# Editing a minibinder against a Chloroflexota cupin domain

The target is a cupin domain-containing protein from a Chloroflexota bacterium.

Target sequence: MDVANRTTVGPLDLSKKNAEERKNGTFPAGDRKLWLLASGQRVQMVELQLQKGFFRPTHSHPEHESIGYVVSGRLQMMIDGKEYTLGPGDAWHHRIGVDHWTRALEDSVAVEIHSPPRPDLLPD

Starting binder sequence: GPPPGMTEAEYRAMLRRYLRNNKVALERFKEDLEQLLDLVRSGEGDDDVREDIADAREFIANTEKSIAFFEAELAK

Folding the sequences together gives this model.
């Protein structure tokens, strides 16, 4: 399918992923929803909706990098030891393996692209 | 223990980075909380401020859990 709409693509079930994070010492707070909008051979796009109060503590991804773009709301991120506050129109880059954390200061919507695609977000 | 493909030395280095970053984040969240509590003490605490207090307390608690986890792993 070459085009997608969030309303016809249901949100991913993140329950197994959330449990694995806690097992590895990451204790997220708050709610998030994630839609897999596209997944190609080299790139993958998701939409993130983060409830105010969402927090994902420091972690890293040695298998991919990502870039993101804030559609609405307000996020705070630590990336490689530096803190940033991002609003609509701001973008971020998480290099491969970089330590980062994220919290939502407001209900927020963002788009994130992963390269290469994350296999853990693909349907079984 | 270290995930497959990671040496013990690499794993411990990762844990020390995570621990350092979480301790910095913890201090930031504690500073946020103190600023919010000062607003309440000065009579400027509305419902939004009280909601932000609850969020900061949860951020602190979850960060403390991560710190305890990483300290326990490093002690092994």
């Amino acid at each position: 399918m070459d085009v997608a709409n969030r309303t016809t693509v249901g949100p991913l079930d993140l329950s197994k992923k959330n449990a694995e994070e806690r097992k590895n010492g990451t204790f997220p707070a708050g709610d998030r929803k994630l839609w897999l909008l596209a997944s190609g051979q080299r790139v993958q796009m998701v939409e993130l909706q983060l409830q105010k109060g969402f927090f994902r503590p420091t972690h890293s991804h040695p298998e991919h990098e990502s870039i993101g773009y804030v559609v609405s709301g307000r996020l705070q991120m630590m990336i490689d030891g530096k803190e940033y506050t991002l609003g609509p129109g701001d973008a971020w880059h998480h290099r491969i393996g970089v330590d980062h954390w994220t919290r939502a200061l407001e209900d927020s919507v963002a788009v994130e692209i992963h390269s290469p695609p994350r296999p853990d977000l693909l349907p079984d | 223990g270290p995930p497959p493909g990671m040496t013990e030395a690499e794993y411990r280095a990762m844990l020390r980075r995570y621990l350092r970053n979480n301790k910095v984040a913890l201090e930031r969240f504690k500073e946020d909380l103190e600023q919010l509590l000062d607003l309440v003490r000065s009579g400027e605490g509305d419902d939004d401020v009280r909601e932000d207090i609850a969020d900061a307390r949860e951020f602190i608690a979850n960060t403390e859990k991560s710190i305890a986890f990483f300290e326990a792993e490093l002690a092994k």

All structures and outcomes here are computed predictions, and none has been confirmed by experiment.

## N22L and E58I

Binder N22, in helix 1, grazes target P57 and T58, while E58, in helix 2, rests against target A29. What happens when both become hydrophobic?

The modelled interface deteriorates sharply, so the starting design remains the parent sequence. The candidate cannot be placed reliably on the target, leaving its contacts unknown. Either site may be poorly suited to a branched, nonpolar side chain.

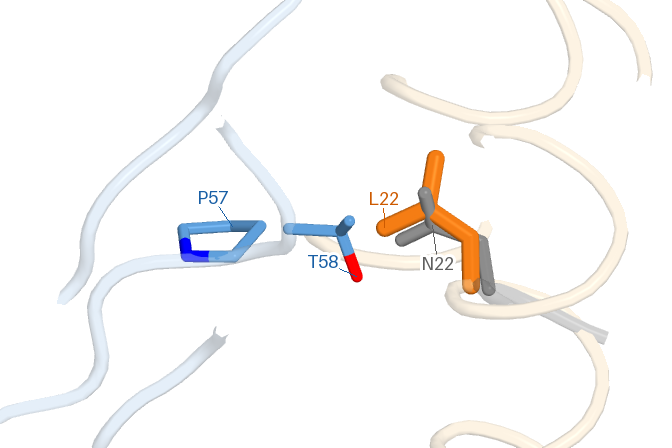
N22L is shown near target P57 and T58, with the old side chain gray, the new one orange and target residues blue. In every panel, a dashed line is a polar contact in that particular model; the text follows the consensus of the predictions, so the two can differ.

## Y18Q and S66G

Binder Y18, in helix 1, lies against target T58, H59 and D99 and hydrogen-bonds to S60. In helix 2, S66 hydrogen-bonds to the backbone of target G25. How do smaller residues fare here?

This candidate scores below the parent sequence, and its placement is uncertain. Glutamine lacks the ring and glycine lacks the hydroxyl, so either edit could remove a useful contact.

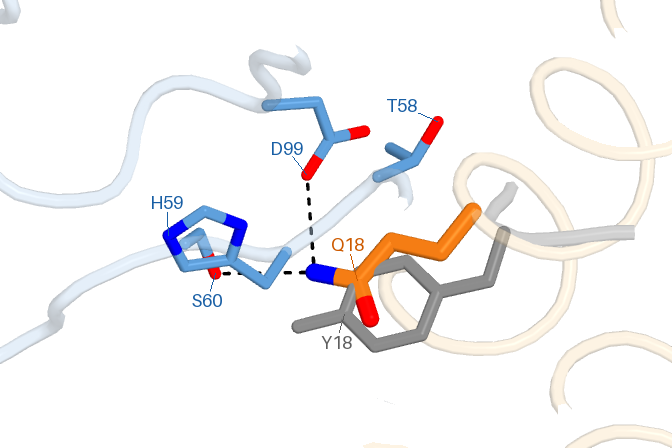
Y18Q is shown with target T58, H59, S60 and D99.

## R28Q and E51T

Binder R28, in helix 1, forms a salt bridge with target E83 but also sits near the like charge of R103. E51, in helix 2, touches target K52. What does neutralizing both do?

The pair underperforms in silico and yields no dependable pose. Losing the E83 salt bridge may cost more than relieving the repulsion gains, though E51T could also contribute.

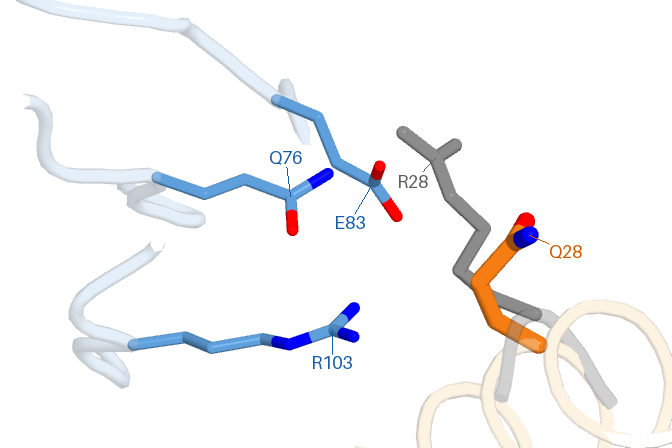
R28Q is shown with target Q76, E83 and R103.

## R28P and F70W

Binder R28 pairs with target E83, and F70, in helix 2, covers target G25. What follows from proline at the former and a larger ring at the latter?

These edits are predicted to destabilize the complex severely, and no clear binding geometry emerges. Proline removes the charge and tends to disrupt helices, while tryptophan may crowd the target loop.

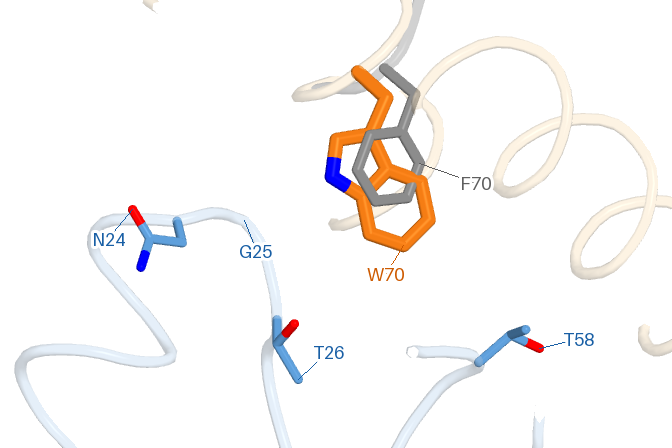
F70W is shown with target N24, G25, T26 and T58.

## F29Q and F69W

Binder F29, in helix 1, nestles against target F55, W101 and R103. F69, in helix 2, lies over target N24 and G25. How does the complex respond to editing both rings?

The modelled interaction gets much weaker, with the binder's position unresolved. Polar glutamine is probably a poor partner for the aromatic patch, although its effect cannot be separated from that of F69W.

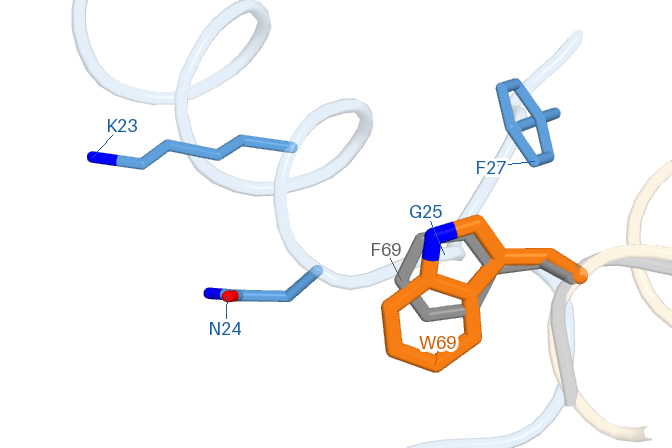
F69W is shown with target K23, N24, G25 and F27.

## D55E and K65L

In binder helix 2, D55 forms a salt bridge with target K52 and touches G53, while K65 leans on target F27. What comes of lengthening the acid and making the lysine a leucine?

The candidate scores below the parent sequence and has no trustworthy pose. Glutamate may fit awkwardly beside G53, or leucine may lack the reach of lysine.

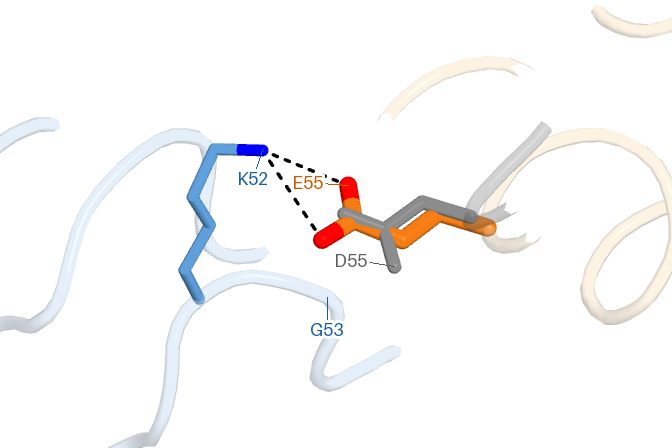
D55E is shown with target K52 and G53.

## F29M and D55G

Binder F29 meets target F55, W101 and R103, and binder D55 meets K52 and G53. What is the effect of methionine and glycine in their places?

The modelled interface deteriorates greatly, and the new contacts cannot be read with confidence. Methionine is hydrophobic but offers no flat face, while glycine gives up the side chain beside G53 and may loosen the helix.

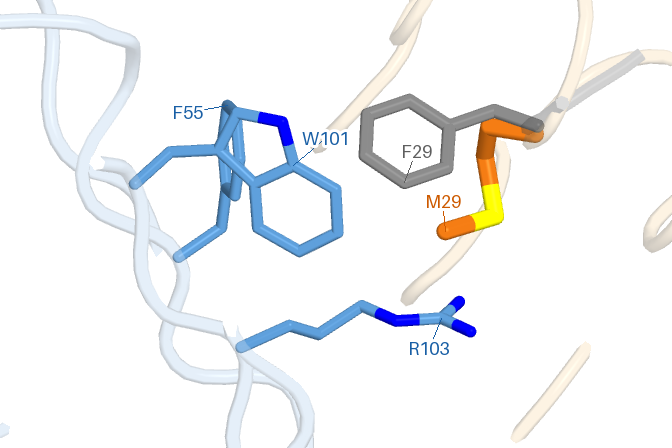
F29M is shown with target F55, W101 and R103.

## Y18W and S66D

Binder Y18 hydrogen-bonds to target S60, and binder S66 to the backbone of G25. How do a bigger ring and an acid compare?

They underperform badly in silico, without a settled pose. Both edits remove a hydroxyl, as Y18Q and S66G do, which suggests that at least one of these hydrogen bonds matters.

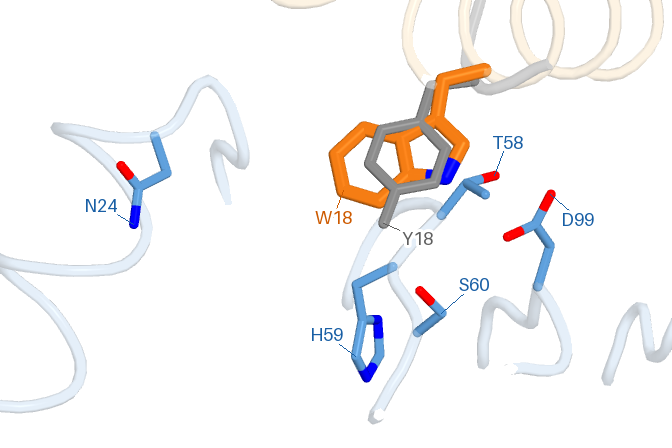
Y18W is shown with target T58, H59, S60 and D99.

## F29R

What happens when the only edit is to binder F29, the ring against target F55, W101 and R103?

The candidate scores far below the parent sequence and cannot be positioned reliably. Arginine would bring positive charge next to R103. Since the glutamine and methionine candidates also fare poorly, the likeliest shared cause is loss of the aromatic ring.

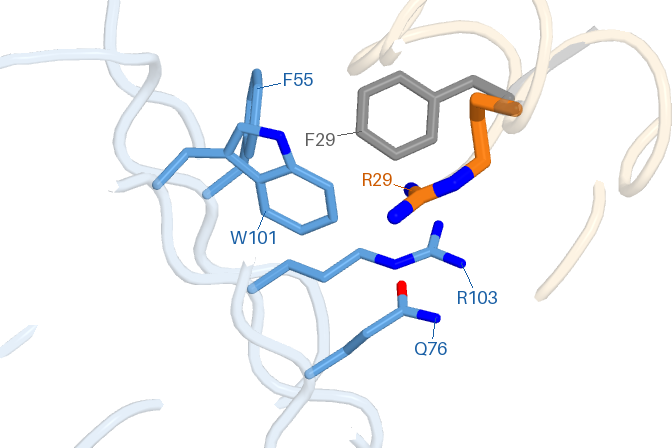
F29R is shown with target F55, Q76, W101 and R103.

## N21Y and S42A

In binder helix 1, N21 touches target T58 and M78 and hydrogen-bonds to D99, whereas S42 has no persistent target contact. What do tyrosine and alanine change?

The modelled interface improves, and this candidate becomes the parent sequence. Y21 gives up the hydrogen bond but spreads across target T58, M78, G81 and D99, while A42 stays out of contact. Binder N22 now hydrogen-bonds to T58, and N62 loses its bond to the backbone of target F27. Broader coverage by the ring is a plausible reason, though neither edit is tested alone.

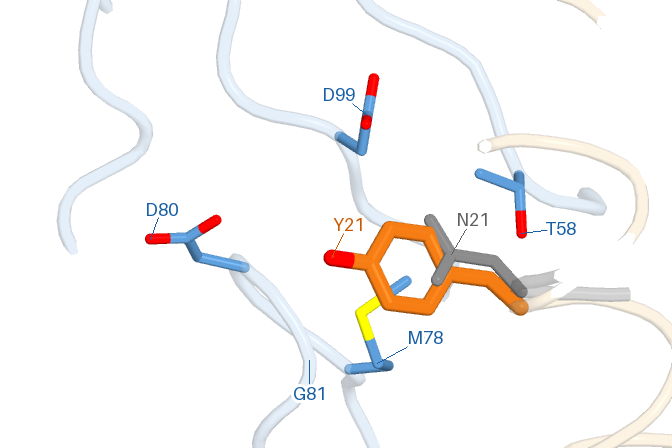
N21Y is shown with target T58, M78, G81 and D99.

## D55N and F59M

In binder helix 2, D55 pairs with target K52 and touches G53, while F59 sits against target G53, F55 and R103. What results from removing both the charge and the ring?

The candidate outperforms the parent sequence in silico, and both edits carry forward. N55 keeps the G53 contact without the salt bridge, M59 still meets target F55 and R103, and binder S66 gains a hydrogen bond to the backbone of target F27. Flexible methionine may let the helix settle better. Unlike glutamate or glycine, asparagine preserves aspartate's shape, which may matter more than charge here.

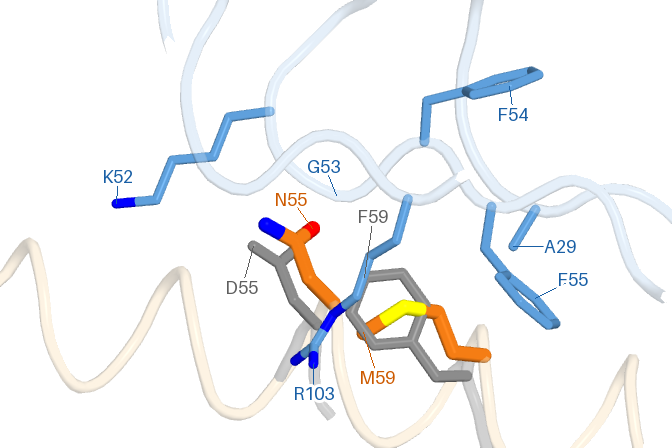
F59M and D55N are shown with target K52, G53, F55 and R103.

## N22Q and R28K

Binder N22 hydrogen-bonds to the side chain and backbone of target T58, and binder R28 pairs with E83. How do two chemically conservative edits fare?

They are predicted to destabilize the complex strongly, leaving the pose in doubt. Glutamine is longer than asparagine, and lysine lacks arginine's broad charged tip. Together with the earlier edits at these positions, this suggests that precise geometry matters at one or both.

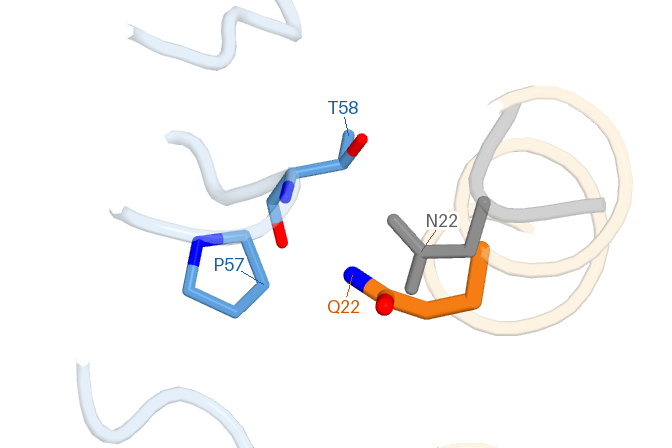
N22Q is shown with target P57 and T58.

## R17N and M59E

Binder R17, in helix 1, forms a salt bridge with target D99, and M59 rests on target F55 and R103. What happens with a neutral amide and an acid?

The modelled interaction gets far weaker, with no credible placement. Asparagine cannot form the salt bridge. Glutamate might pair with R103, but it would put charge against target F55, where nonpolar phenylalanine and methionine both fit.

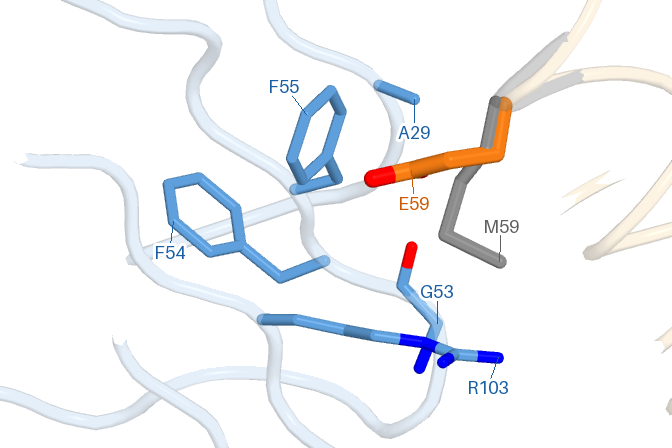
M59E is shown with target G53, F55 and R103.

## A25Y and F69Q

Binder A25, in helix 1, touches target W101, and F69 now covers target K23, N24 and G25. What does adding one ring and removing another do?

The modelled interface deteriorates markedly, and the binder's placement is unclear. Tyrosine may not fit the space alanine occupies. Position 69 may also need phenylalanine's particular shape, since the tryptophan candidate fares poorly too.

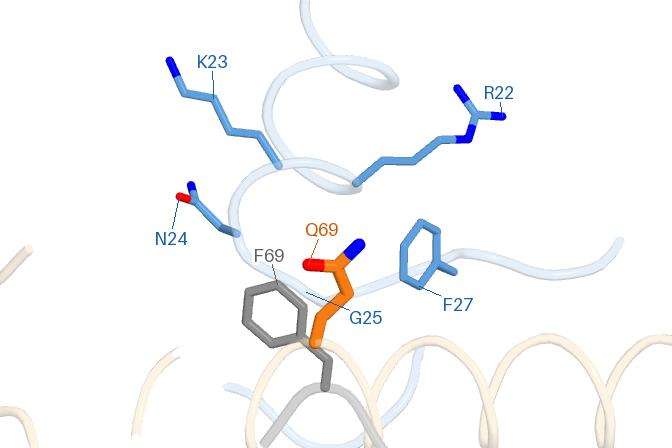
F69Q is shown with target K23, N24, G25 and F27.

## A56H

Binder A56, in helix 2, makes no lasting contact with the target. What does histidine do here?

This edit is predicted to stabilize the complex and joins the parent sequence. H56 hydrogen-bonds to target R103. Uncharged histidine can accept a hydrogen bond from arginine, so this added contact probably explains the gain.

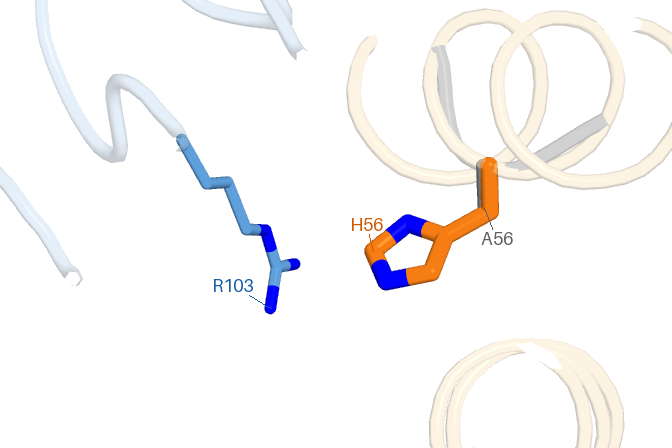
A56H is shown with target R103.

## D32E and E58G

Binder D32, in helix 1, now only brushes target R103. Binder E58 touches target A29 and hydrogen-bonds to the backbone of G30. What follows from lengthening one acid and removing the other?

The modelled interaction gets stronger, and both edits are kept. E32 forms a salt bridge with R103, while G58 only skims A29. Binder M59 gains contact with target G53, T63 with target F55, and S66 with P57. Glutamate's reach may help, and glycine may let helix 2 approach more closely than glutamate or isoleucine allows, but their contributions cannot be separated.

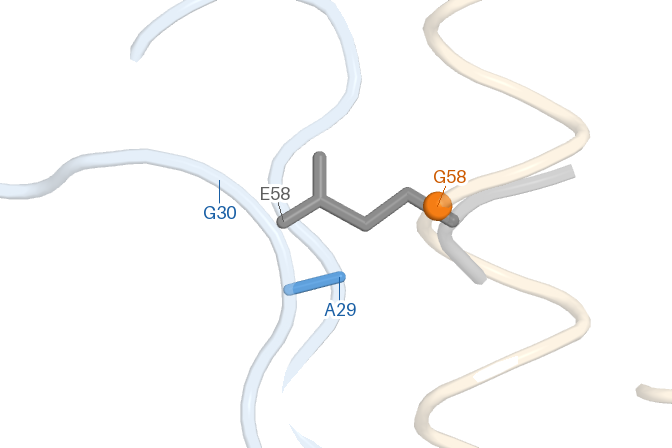
E58G is shown with target A29 and G30.

## F70S

Binder F70 lies against target G25. How does a small polar residue compare?

The candidate scores above the parent sequence and replaces it. S70 makes no regular target contact. Binder N62 trades its hydrogen bond to the backbone of target P28 for one to that of F27, and the side chains of N62 and K65 stop resting against F27. These shifts do not clearly explain the gain. Bulk may be unwelcome here, which would also fit the F70W candidate.

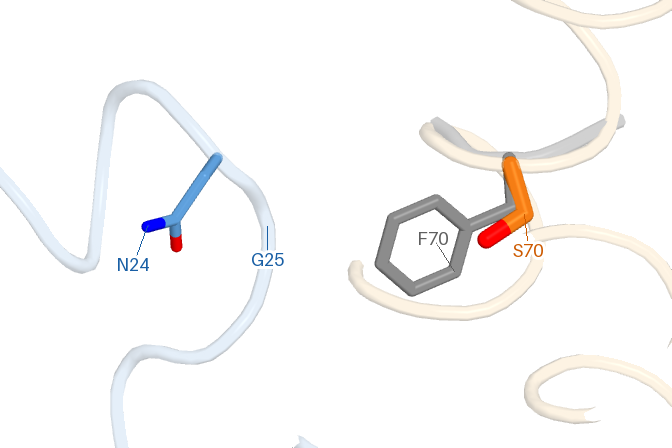
F70S is shown with target N24 and G25.

## What this target wants from a binder

The best design carries N21Y, D32E, S42A, D55N, A56H, E58G, F59M and F70S. It greatly outperforms the starting design in silico, and its interface is predicted with confidence.

Final binder sequence: GPPPGMTEAEYRAMLRRYLRYNKVALERFKEELEQLLDLVRAGEGDDDVREDIANHRGMIANTEKSIAFSEAELAK

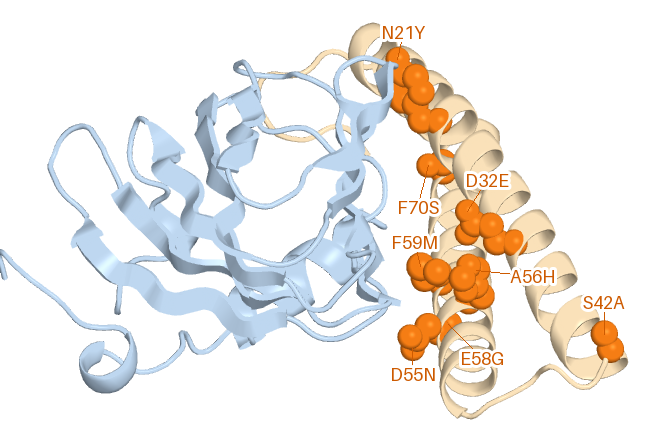
The final complex is shown with the target pale blue, the binder pale orange and side chains that differ from the start as orange spheres.

On binder helix 1, the predictions favor arginines at 17 and 28 for target D99 and E83, tyrosines at 18 and 21 around target T58, and asparagine at 22 to hydrogen-bond with it. They also favor phenylalanine at 29 against target F55 and R103, and glutamate at 32 to reach R103.

On helix 2, they favor histidine at 56 as another partner for R103, nonpolar methionine at 59 beside target F55, and a compact amide at 55 beside G53. Binder D52 pairs with target K52, while N62, S66 and F69 hold the target stretch from K23 to A29 through backbone hydrogen bonds and surface contact. Small residues appear to suit binder positions 58 and 70.

The predictions disfavor removing the ring at binder position 29, putting charge at 59, adding bulk at 25 and replacing the polar partners of target T58, S60, E83 and D99. Only F29R, A56H and F70S are tested alone, so the other preferences are more tentative.